An asparagine projecting from a helix, between a valine and a run of lysine and arginine side chains, marked the centre of the site on this DUF6471 domain-containing protein from Erythrobacteraceae. A 77-residue minibinder lay against it with two helices. All structures and binding effects here were computed, not measured, and may be mistaken.

Target sequence: MANDEKVWEALAKNTLRAAMMQRGVSYAVLAERLEEIGVRDNEVNLRNKVARGRFTAVFLMQCLKALDAEWIHIPGSLDEATGKQGAQHLAKKSRTPD

Starting binder sequence: SDEMEAHLNYMAEANAKLYLEAKKAGDDKKAQSTLDFGVRSFVEDELIDMGTDDPELAKQLASLFRERFKEKVAELQ

That asparagine was target N45. The binder's first helix ran past target V44, N45 and N48, while its second reached from the target's R40–D41 loop to its basic K49, R52 and R54. Each mutant was built on the baseline, the best design so far, and compared with it. Mutations always refer to the binder.

With H7D, computed binding went down. The first-helix histidine had hydrogen-bonded to target N48 and rested against R52. Aspartate might seem a natural partner for arginine, but this mutant could not be placed reliably on the target, so no new contacts could be read.

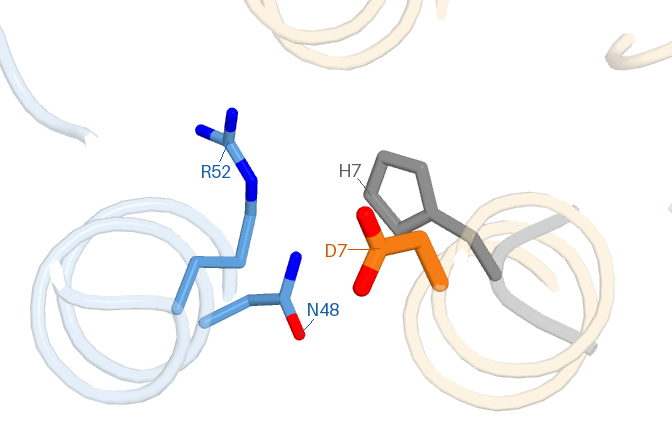
H7D beside target N48 and R52, with the old side chain gray, the new one orange and target residues blue, as in all close-ups. These views use one predicted model apiece and draw its polar contacts as dashes; some don't hold up in repeat predictions, and the text doesn't count them.

H7T/F37S/D49E made the modelled interface deteriorate sharply. Besides the histidine, it replaced two second-helix residues: F37, which had covered target R40 and D41, and D49, which had formed salt bridges with target R52 and R54. No dependable pose emerged, and the loss could not be assigned to one mutation.

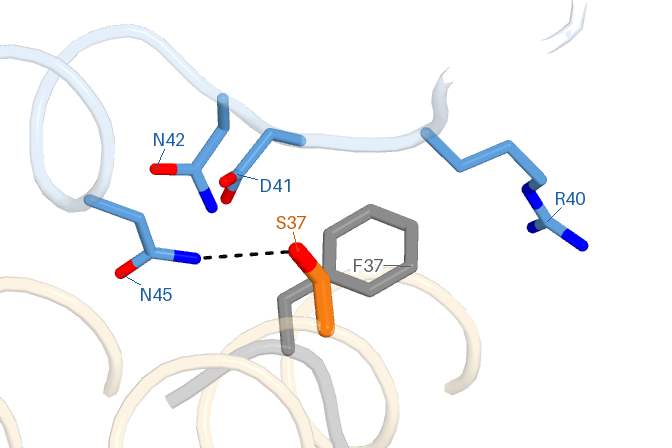
F37S with target R40, D41, N42 and N45.

Under H7Y, computed binding fell a long way. Tyrosine kept a ring and a hydrogen-bonding group, but its greater length may have been hard to accommodate by target N48 and R52. The binding geometry was too uncertain to check this.

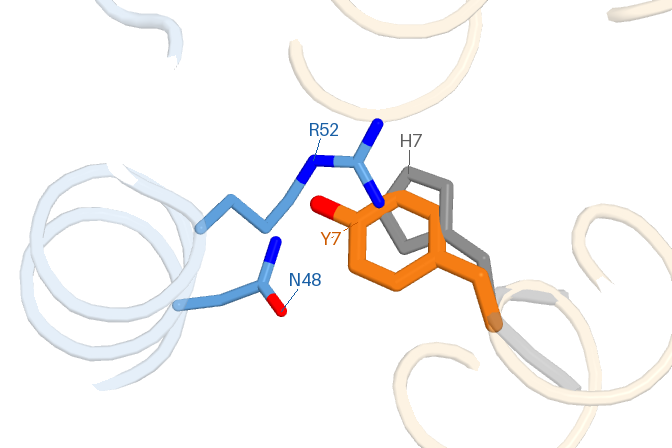
H7Y, overlaid on the earlier pose, near target N48 and R52.

For E3D/N15R/F37M, the modelled interface deteriorated greatly. Binder E3 had only grazed target R54, whereas N15 had hydrogen-bonded to target N45 and F37 had lain against the target loop. Arginine would bring a long, charged chain where a small amide had fitted, but without a trustworthy pose the cause stayed open.

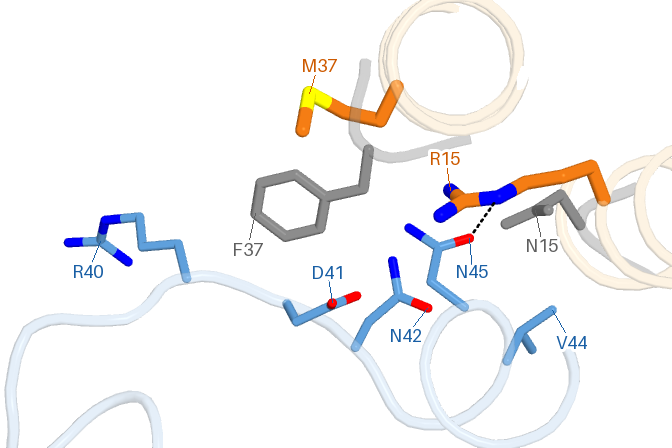
N15R and F37M around target R40, D41, N42, V44 and N45.

E3S/Y10E/I48M lowered computed binding. Serine 3 found no lasting partner, and glutamate 10 only brushed target N48, against which the tyrosine had packed. Methionine 48, on the second helix, settled against target R54, F55 and T56, more than isoleucine had managed. Losses on the first helix may have outweighed that extra packing.

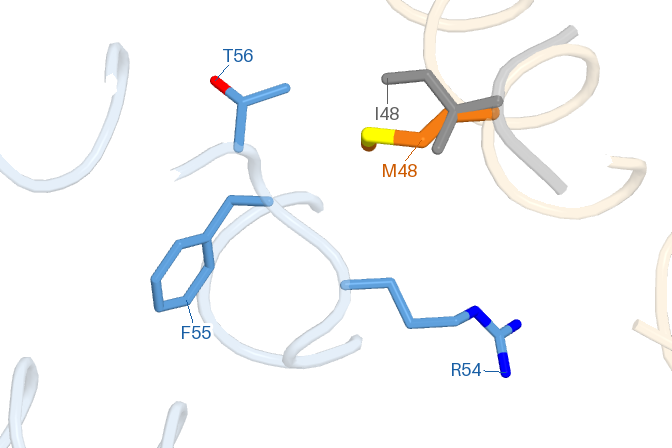
I48M alongside target R54, F55 and T56.

E3N/N15W/I48E sent computed binding steeply down. It put a bulky ring in place of the binder's hydrogen-bond partner for target N45, and a charge where I48 had lightly touched target R54 and T56. Either could have been costly, but the model offered no reliable arrangement.

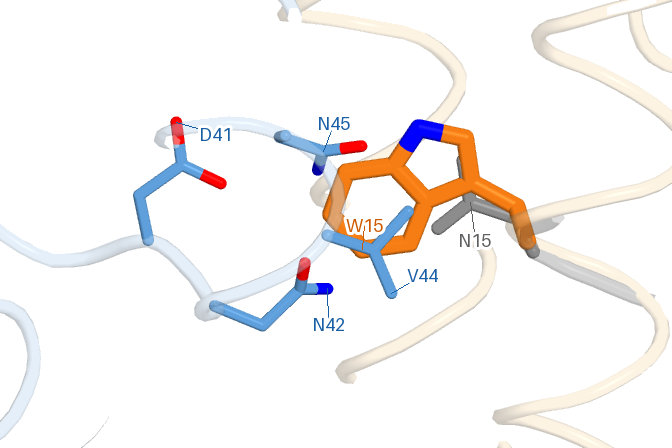
N15W, overlaid on the earlier pose, near target D41, N42, V44 and N45.

The modelled interface deteriorated with E3L alone. Glutamate's slight contact with target R54 gave way to no persistent contact at all. An acid near this basic patch may have helped through longer-range attraction, which leucine could not supply.

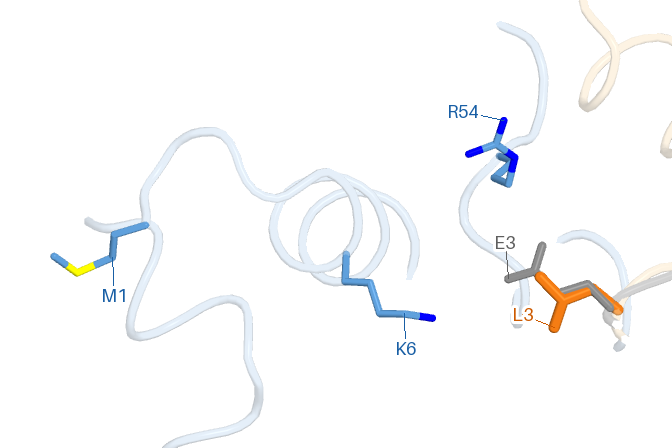
E3L with target M1, K6 and R54.

Computed binding went down for H7E/N15H. Glutamate 7 kept the hydrogen bond to target N48 and added a salt bridge with R52, while histidine 15 bonded to target N42 and N45 and leaned on V44. However, binder Y10 lost its packing on target N48. A longer list of contacts did not mean a better predicted fit.

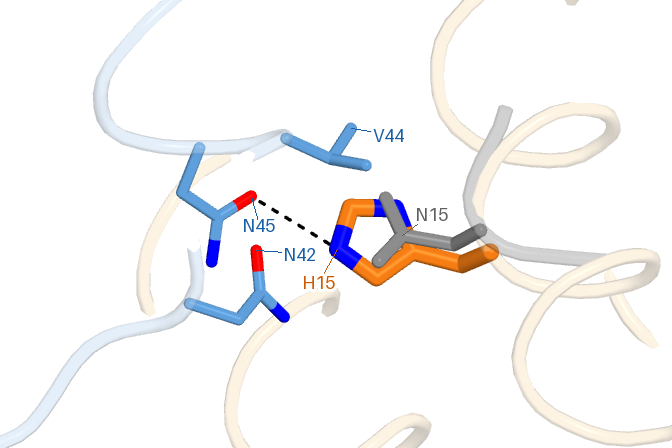
N15H facing target N42, V44 and N45.

M11N also brought computed binding down. From the first helix, methionine had packed against target N45 and N48, and the mutant had no well-defined pose. Although both partners were polar, they seemed to suit a nonpolar cover better than another amide.

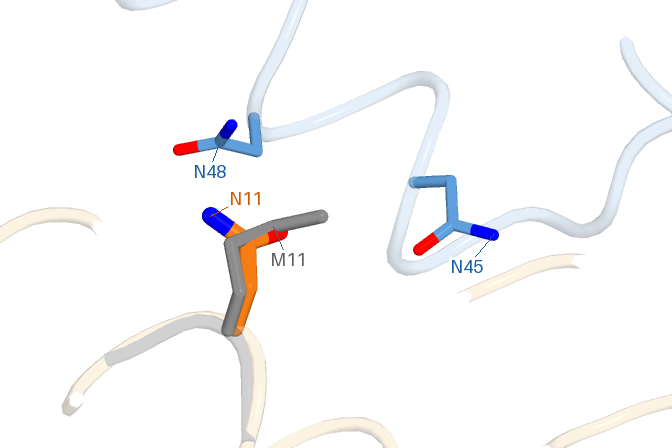
M11N opposite target N45 and N48.

With F37L, the modelled interface improved greatly, and this mutant became the baseline. Leucine packed against target R40 and D41 and kept the backbone hydrogen bond to target N45, just as phenylalanine had. The contacts therefore did not explain the gain, though a smaller hydrophobic side chain may have sat more comfortably against the loop.

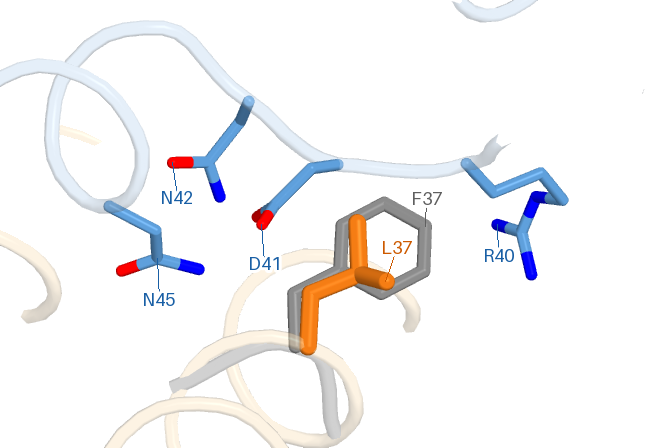
F37L with target R40, D41, N42 and N45.

M11L/A14G raised computed binding, and both mutations were carried forward. Leucine 11 still packed on target N48 but no longer on N45, and glycine 14 only skimmed target V44, where alanine had rested. Less bulk may have let the first helix seat better, but neither mutation was tested alone.

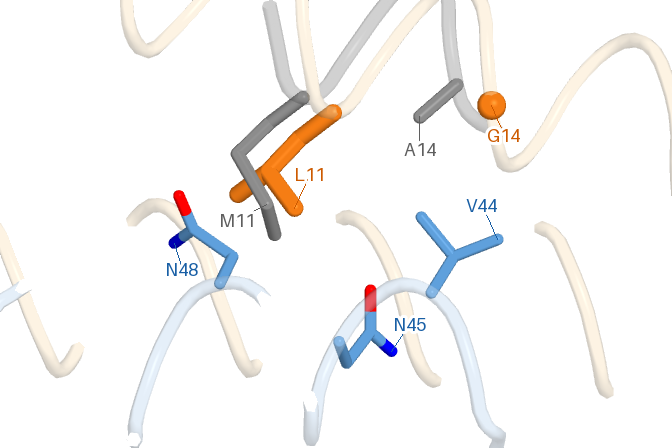
M11L and A14G across from target V44, N45 and N48.

T34R drove computed binding far down. At this second-helix position, threonine and arginine alike made only glancing contact with target N42, leaving the drop unexplained by contacts. One possibility was an unwelcome positive charge near an already basic target.

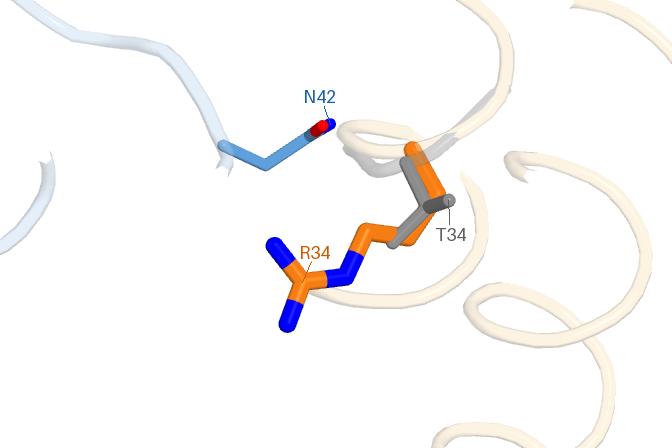
T34R near target N42.

After L18V, the modelled interface deteriorated badly. Leucine had reached from the first helix to pack on target N42 and V44, whereas valine lost N42 and scarcely met V44. Reach probably mattered here, and valine's lower preference for helices may have added to the cost.

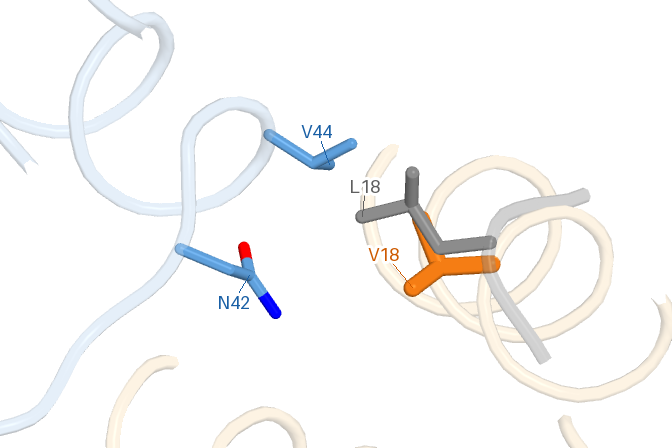
L18V beside target N42 and V44.

Computed binding dropped heavily with G14H/N15H/L37S. The mutant added a ring close to target V44, replaced an asparagine that by now bonded to both target N42 and N45, and removed the leucine covering target R40 and D41. Crowding and lost packing were both plausible, but no credible pose was available.

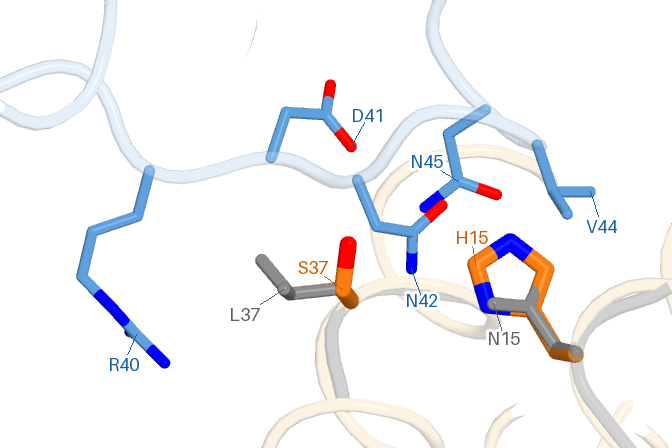
L37S and N15H, overlaid on the earlier pose, with target R40, D41, N42, V44 and N45.

G14L/L18W/R40W produced a large deterioration in the modelled interface. Two larger side chains were introduced opposite target V44. Tryptophan also replaced binder R40, which had hydrogen-bonded to the backbone of target R40 and formed a salt bridge with target D41. The binder's placement became uncertain, perhaps from excess bulk.

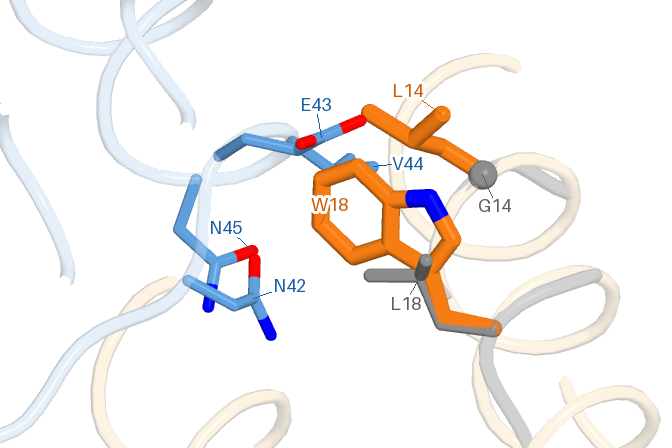
L18W and G14L, overlaid on the earlier pose, near target N42, E43, V44 and N45.

For H7D/D45N/I48L, computed binding went up, making this the new baseline. Aspartate 7 kept the hydrogen bond to target N48 and formed a salt bridge with R52. Binder residue 45, on the second helix, gave up salt bridges to target K49 and R52; as asparagine it hydrogen-bonded to target N48, packed on R52 and made a backbone hydrogen bond with it. Leucine 48 packed on target F55 and T56. Elsewhere, binder E3 paired with target K6, binder E44 regained target K49, and binder L11 touched target N45.

H7D alone had lowered computed binding in the starting design, so its effect apparently depended on its surroundings. Neutralizing position 45 may have eased the crowding of acids around target R52, though no mutant isolated this.

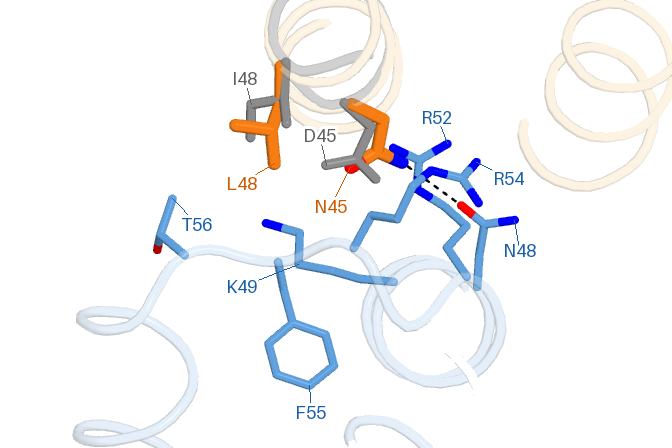
D45N and I48L with target N48, K49, R52, R54, F55 and T56.

With L37N/N45D, the modelled interface deteriorated, and the baseline stood. Asparagine 37 kept the backbone hydrogen bond to target N45 but lost the packing on target R40 and D41. Aspartate 45 recovered salt bridges to target K49 and R52 while losing the bond to N48. Binder S33 also lost its hydrogen bond to target R40, and binder E44 its salt bridge with K49. Lost packing, competing acids or both could have been responsible.

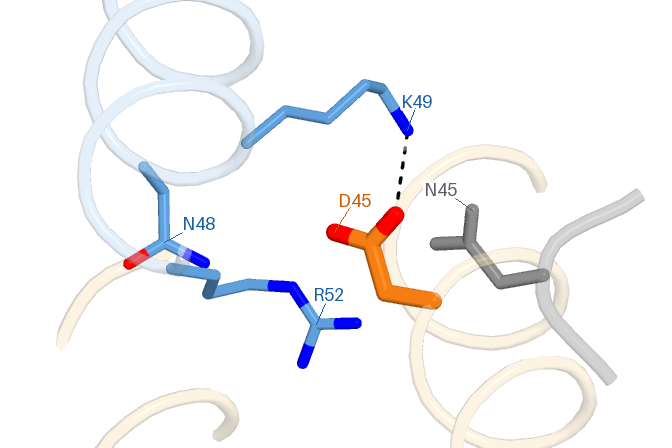
N45D among target N48, K49 and R52.

The best design overall carried H7D/M11L/A14G/F37L/D45N/I48L. Its computed binding was far above that of the start, and its interface was predicted with confidence.

Final binder sequence: SDEMEADLNYLAEGNAKLYLEAKKAGDDKKAQSTLDLGVRSFVENELLDMGTDDPELAKQLASLFRERFKEKVAELQ

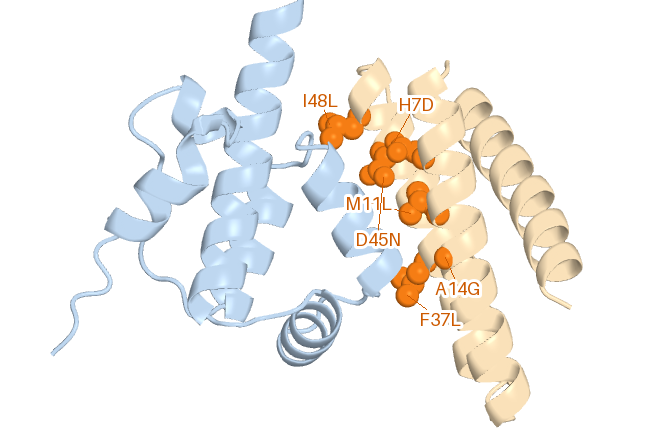
The final complex, with the target pale blue, the binder pale orange and side chains that differ from the start as orange spheres.

Taken together, the predictions favored medium-sized nonpolar side chains over this largely polar site. Leucine at binder position 37, against target R40 and D41, gave the clearest single gain, and leucine at 18 supplied the reach to target N42 and V44. Leucines at 11, over target V44, N45 and N48, and at 48, against target F55 and T56, were favored as parts of combinations, as was glycine at 14.

Around that packing, the preferred design kept binder Y10 on target N48, binder N15 bonded to target N42 and N45, and binder S33 and R40 engaging the target loop. Acids at binder positions 3, 7, 44 and 49 met target K6, K49, R52 and R54, with a neutral amide at 45 among them. The predictions argued against tyrosine at 7, asparagine at 11, valine at 18, arginine at 34 and leucine at 3. Less directly, since these came only in combinations, they disfavored bulky residues at 14, 15 and 18 and polar ones at 37.